# Side-chain replacements in a nanobody directed at 6-carboxy-5,6,7,8-tetrahydropterin synthase

A helix-borne glutamate, ringed by nanobody side chains, marked the site on the target, 6-carboxy-5,6,7,8-tetrahydropterin synthase. All structures and binding effects described here were computed rather than measured.

Target sequence: MIYITRKASFNAAHKLSRPDWTEAQNTEVYGKCANPNWHGHNYQLYVTVKGEINPETGFLVDLKWLKDITNTYVVDKIDHKNLNLDVDFMKGKLASTENLAIAIWEELVNLIAESGAQLHSIKIYETENNFVEYFGQ

Starting nanobody: QVQLQESGGGLVQAGGSLRLSCAASGSIFSIYNKTWYRQAPGKQREWVATMLNYGGTRYASSVEGRFTLSRDNAKNTVYLQMNSLKPEDTAVYYCNLLIDVERYWGQGTQVTVSS

Numbering is sequential along each chain and follows no antibody scheme.

The glutamate, target Glu114, initially met binder Thr35, Tyr37, Thr50 and Arg103, while binder Asn33 hydrogen-bonded to its backbone. CDR3 lay against target Trp65, Asp68, Ile69, Thr72, Tyr73 and Leu111, and CDR2 reached the target's Asn54–Glu56 loop. A script chose the replacements, building each candidate on the best design so far, termed the reference.

## 1. L98Q/V101L

With L98Q/V101L, predicted binding became much worse. In the reference, binder Leu98 touched target Trp65 and Leu111, and binder Val101 rested on target Asp68, Ile69 and Thr72. The candidate could not be placed reliably. A polar amide may have suited the first patch poorly, or leucine may have crowded the second.

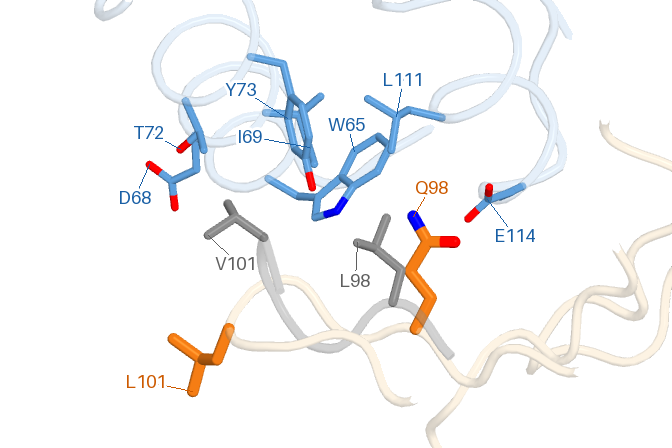
L98Q/V101L overlaid on the reference pose, with old side chains gray, new ones orange, and target residues including Trp65 and Ile69 blue. In every panel, a dashed line is a polar contact in that particular model; the text counts only contacts that most of the models share.

## 2. L98Y/D100L

With L98Y/D100L in place, the modelled binder bound far less well. Binder Asp100 had made a backbone hydrogen bond to target Trp65 while lying near the like-charged target Asp68. Despite removal of that charge, no dependable pose emerged. Tyrosine was possibly too bulky for the space Leu98 had filled.

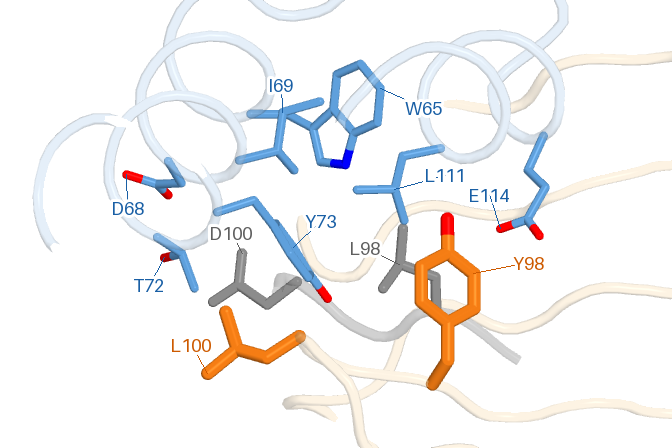
L98Y/D100L with target Trp65, Asp68 and Leu111.

## 3. T50Y/V101W

When T50Y/V101W was applied, computed binding fell sharply. Binder Thr50 had sat against target Glu114, and binder Val101 against the helix carrying target Ile69. The new arrangement was uncertain, but either aromatic ring could have obstructed a close approach.

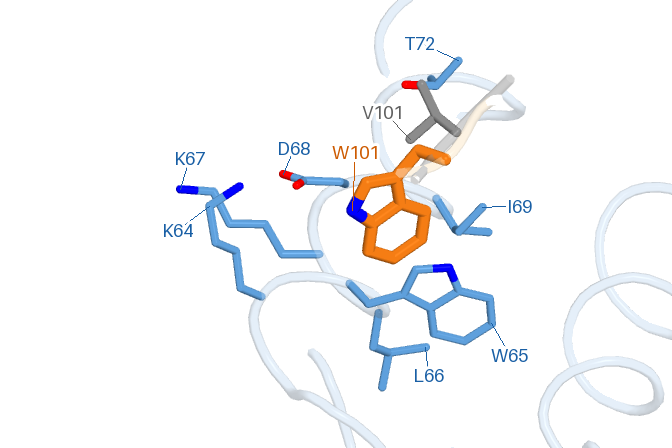
V101W overlaid on the reference pose beside target Trp65, Asp68, Ile69 and Thr72.

## 4. T35I/L98I

With T35I/L98I, the predicted association deteriorated severely, leaving no credible pose. Binder position 35 lost a hydroxyl beside target Glu114, while position 98 stayed hydrophobic but branched closer to the backbone. Polarity near the carboxylate, or exact shape against target Trp65 and Leu111, may therefore have mattered.

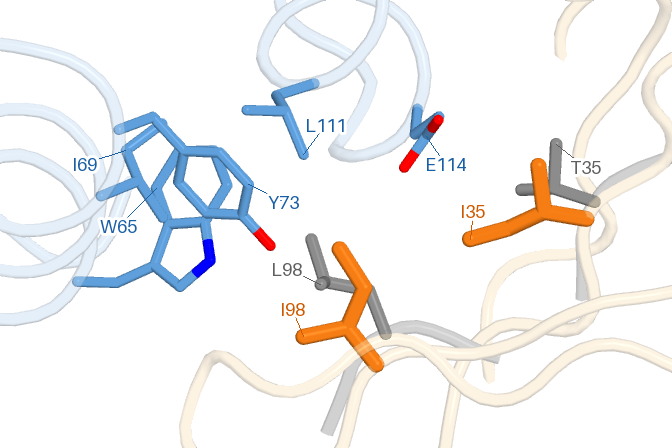
T35I/L98I with target Trp65, Leu111 and Glu114.

## 5. L98M/R103L

L98M/R103L was predicted to make a much looser binder. Binder Arg103 had formed a salt bridge with target Glu114, and binder Leu98 had offered a branched surface to target Trp65 and Leu111. Without a trustworthy complex, the effects of flexible methionine and shorter, uncharged leucine could not be traced.

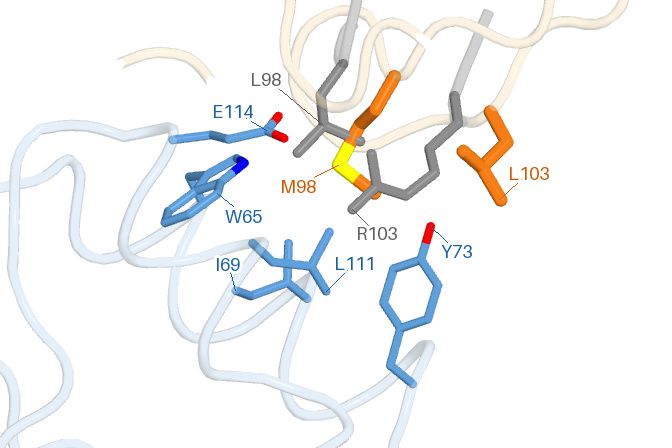
L98M/R103L with target Trp65, Tyr73, Leu111 and Glu114.

## 6. T50V/E102D

The binder bearing T50V/E102D was predicted to hold the target better, and became the reference. Binder Val50 lay against target Glu114 as threonine had, with a methyl replacing the hydroxyl at nearly the same size. Binder position 102 had no persistent target contact before or after, and binder Trp47 lost its contact with target Asn110. These contacts did not explain the gain.

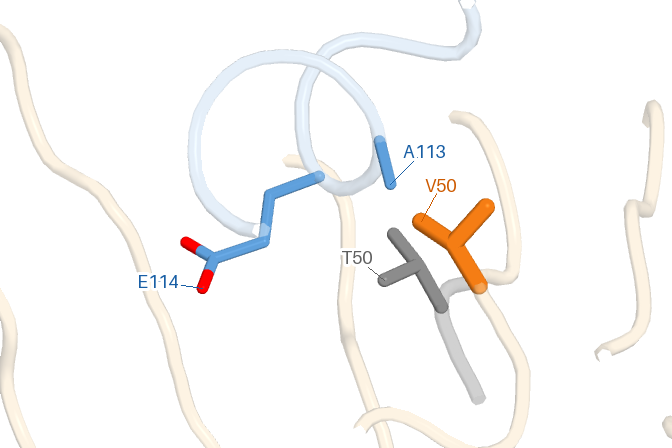
T50V with target Ala113 and Glu114.

## 7. L52S/V101L

For L52S/V101L, computed binding was much poorer, and the pose was unresolved. Binder Leu52 had only grazed target Ser115 and Gly116, whereas binder Val101 combined side-chain packing with a backbone hydrogen bond to target Tyr73. This second setback involving V101L suggested a tight fit there, although the replacement was never tested alone.

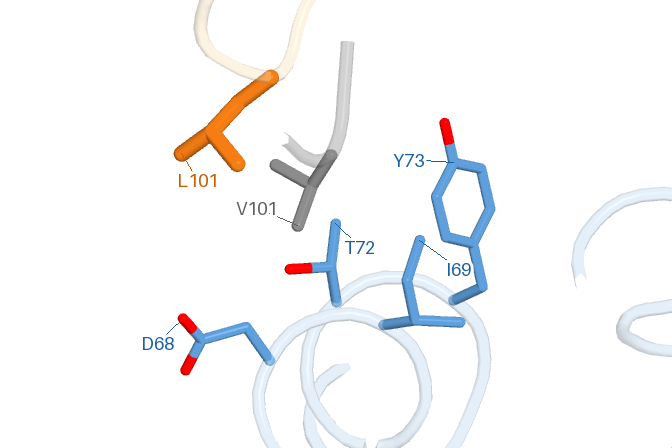
V101L overlaid on the reference pose beside target Asp68, Ile69, Thr72 and Tyr73.

## 8. D100V/R103S

Carrying D100V/R103S, the binder was expected to bind far worse. Serine was probably too short to reach target Leu111 and Glu114 as binder Arg103 had. Valine at binder position 100 might also have disturbed the backbone hydrogen bond to target Trp65, but no reliable structure supported either inference.

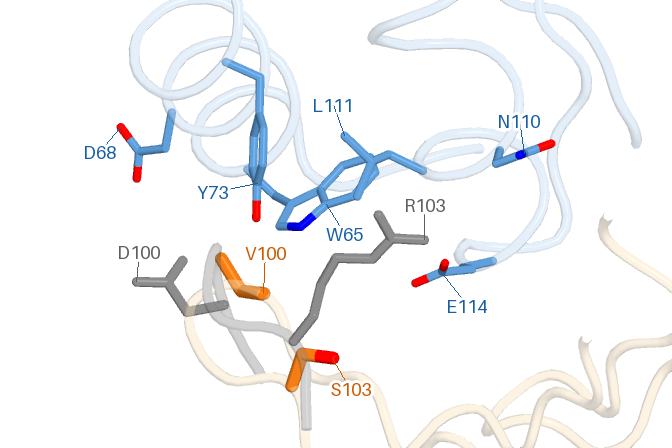
D100V/R103S overlaid on the reference pose beside target Trp65, Asp68, Leu111 and Glu114.

## 9. N33L/V101I

Once N33L/V101I was introduced, predicted binding dropped steeply, with no settled pose. A leucine side chain could not reproduce the hydrogen bond from binder Asn33 to the backbone of target Glu114. Isoleucine also added bulk where binder Val101 already met the target helix.

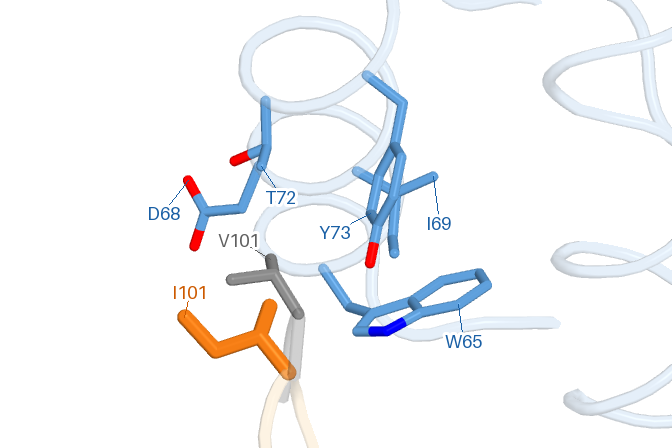
V101I overlaid on the reference pose beside target Asp68, Ile69, Thr72 and Tyr73.

## 10. T35N/V101W

With T35N/V101W, the modelled association weakened. Binder Asn35 still touched target Glu114. Binder Trp101 lay against target Asp68, Ile69 and Tyr73, but gave up the Thr72 contact and the backbone hydrogen bond to Tyr73. Nearby, binder Leu98 lost target Trp65 and Leu111, and binder Asp100 lost its hydrogen bond to Trp65. The large indole plausibly pushed this stretch of CDR3 away from the surface.

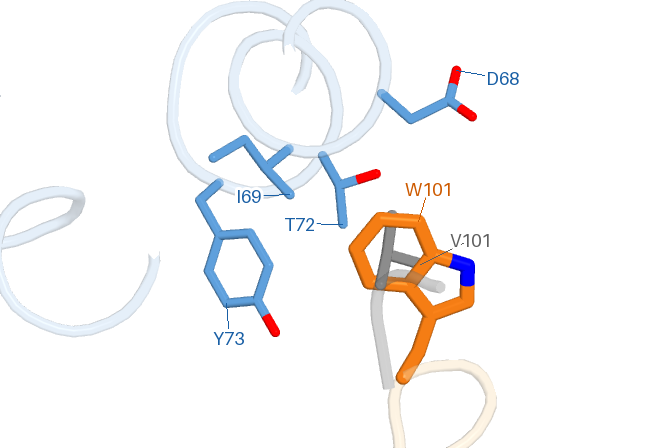
V101W with target Asp68, Ile69, Thr72 and Tyr73.

## 11. Y54R/D100S

Y54R/D100S gave a looser binder in the prediction. Binder Tyr54 had covered target Asn54, Pro55 and Glu56, whereas arginine made only a salt bridge to Glu56. Binder Ser100 kept the backbone bond to target Trp65 and removed the like-charge pairing with target Asp68.

Elsewhere, binder Trp47 gained contact with target Asn110 and Glu114, and binder Arg58 hydrogen-bonded to the backbone of target Ala117. Binder Tyr37 and Arg103 lost target Asn110 and Leu111, respectively. The seemingly better charge pairing may not have repaid the lost packing.

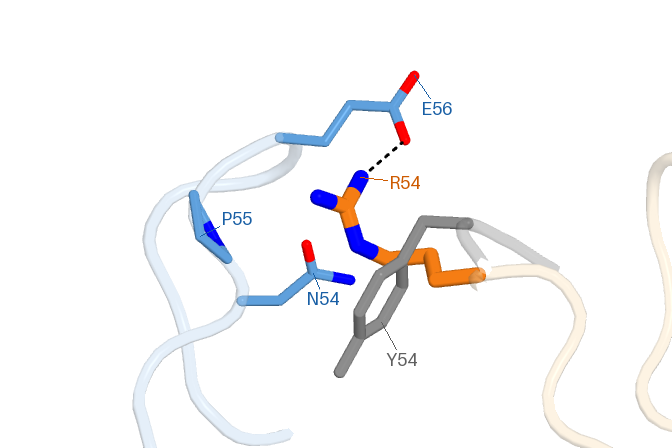
Y54R with target Asn54, Pro55 and Glu56.

## 12. K34V/N96H

The binder bearing K34V/N96H was computed to bind better than the reference, and both replacements were carried forward. Binder Asn96 had scarcely reached target Glu114, whereas His96 both pressed against it and hydrogen-bonded to it. Binder Arg103 also gained contact with target Tyr73. The imidazole's longer reach toward the glutamate offered a plausible explanation, although binder position 34, with no lasting target contact in either form, could have contributed indirectly.

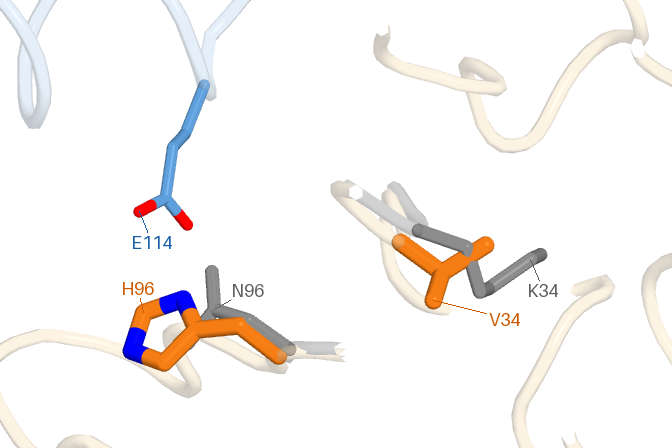
K34V/N96H with target Glu114.

## 13. T35N/H96W

In the case of T35N/H96W, predicted binding worsened greatly. Binder Asn35 preserved contact with target Glu114, but binder Trp96 merely brushed that residue, without histidine's hydrogen bond or packing. The larger ring presumably could not adopt the same geometry, though T35N may have shared in the loss.

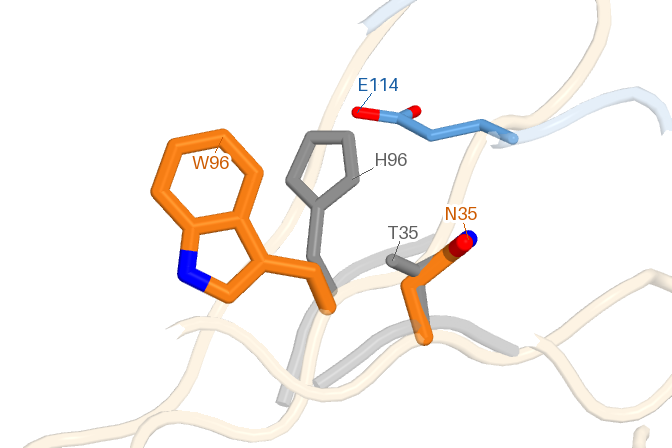
T35N/H96W with target Glu114.

## 14. N33D/V50F

With N33D/V50F in place, the modelled binder bound much more weakly and had no well-defined position. Binder Asn33 and Val50 had both contacted target Glu114. Aspartate removed a hydrogen-bond donor and brought negative charge near the glutamate, while phenylalanine may have overfilled the space valine had occupied.

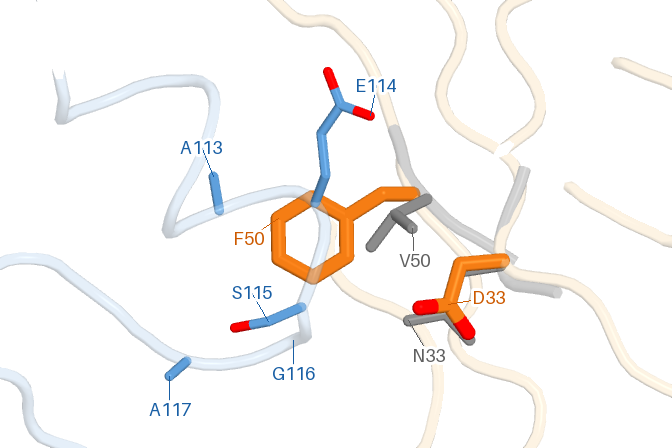
N33D/V50F overlaid on the reference pose beside target Ala113 through Ala117.

## 15. G56A/R103K

When G56A/R103K was applied, computed binding rose, and the candidate became the reference. Binder Lys103 kept the contact with target Tyr73 but lacked arginine's salt bridge to target Glu114, so that bridge appeared dispensable in this background. Neither glycine nor alanine at binder position 56 consistently touched the target. The contacts left the improvement unexplained.

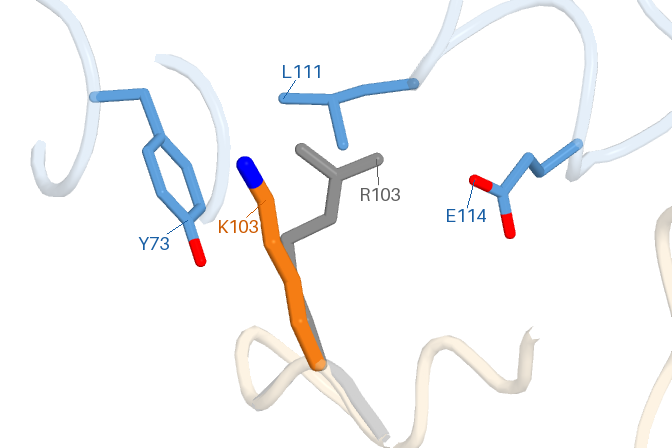
R103K with target Tyr73, Leu111 and Glu114.

## 16. N33Y/R58G

With N33Y/R58G, the predicted association deteriorated greatly, and no convincing complex formed. Binder Arg58 had made only glancing contact with target Gly116, whereas binder Asn33 had hydrogen-bonded to the backbone of target Glu114. Tyrosine may have been too large to keep that bond, or glycine may have loosened CDR2.

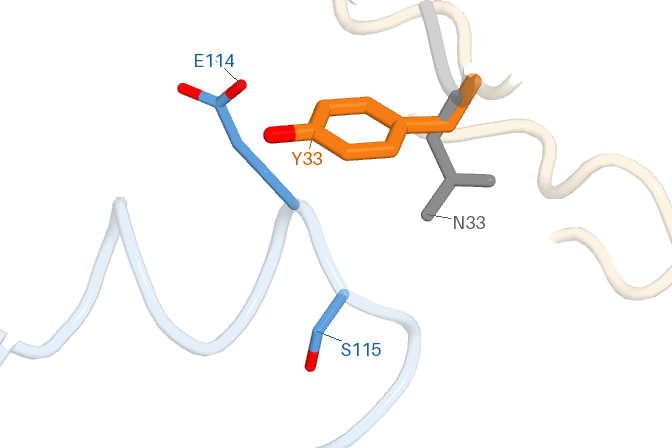
N33Y overlaid on the reference pose beside target Glu114 and Ser115.

## Final design and preferences of the site

Candidate 15 was the best design, carrying K34V/T50V/G56A/N96H/E102D/R103K. Its predicted binding was far better than that of the starting nanobody, and its interface was modelled with confidence.

Final nanobody: QVQLQESGGGLVQAGGSLRLSCAASGSIFSIYNVTWYRQAPGKQREWVAVMLNYGATRYASSVEGRFTLSRDNAKNTVYLQMNSLKPEDTAVYYCHLLIDVDKYWGQGTQVTVSS

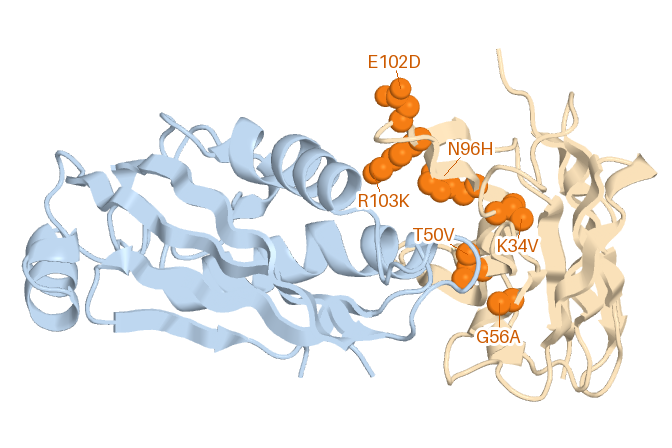
The final complex, with the target pale blue, the binder pale orange, and side chains differing from the start shown as orange spheres.

Because replacements came in pairs, preferences at single positions remained inferences. Around target Glu114, the predictions favored hydrogen-bonding side chains at binder Asn33, Thr35, Tyr37 and His96, with a compact Val50 alongside. In CDR3, they favored closely fitting aliphatic residues: binder Leu98 against target Trp65, Ile69 and Leu111, and binder Val101 against target Asp68, Ile69 and Thr72. The backbones of binder Asp100 and Val101 anchored this loop to target Trp65 and Tyr73. A long, basic side chain suited binder position 103, and an aromatic Tyr54 suited the target loop around Pro55.

The predictions disfavored candidates with large rings at binder positions 33, 50, 96 or 101, and every candidate that replaced Asn33, Thr35, Leu98, Asp100 or Val101, even conservatively. Overall, they favored close fit and well-placed hydrogen bonds over added bulk or additional salt bridges.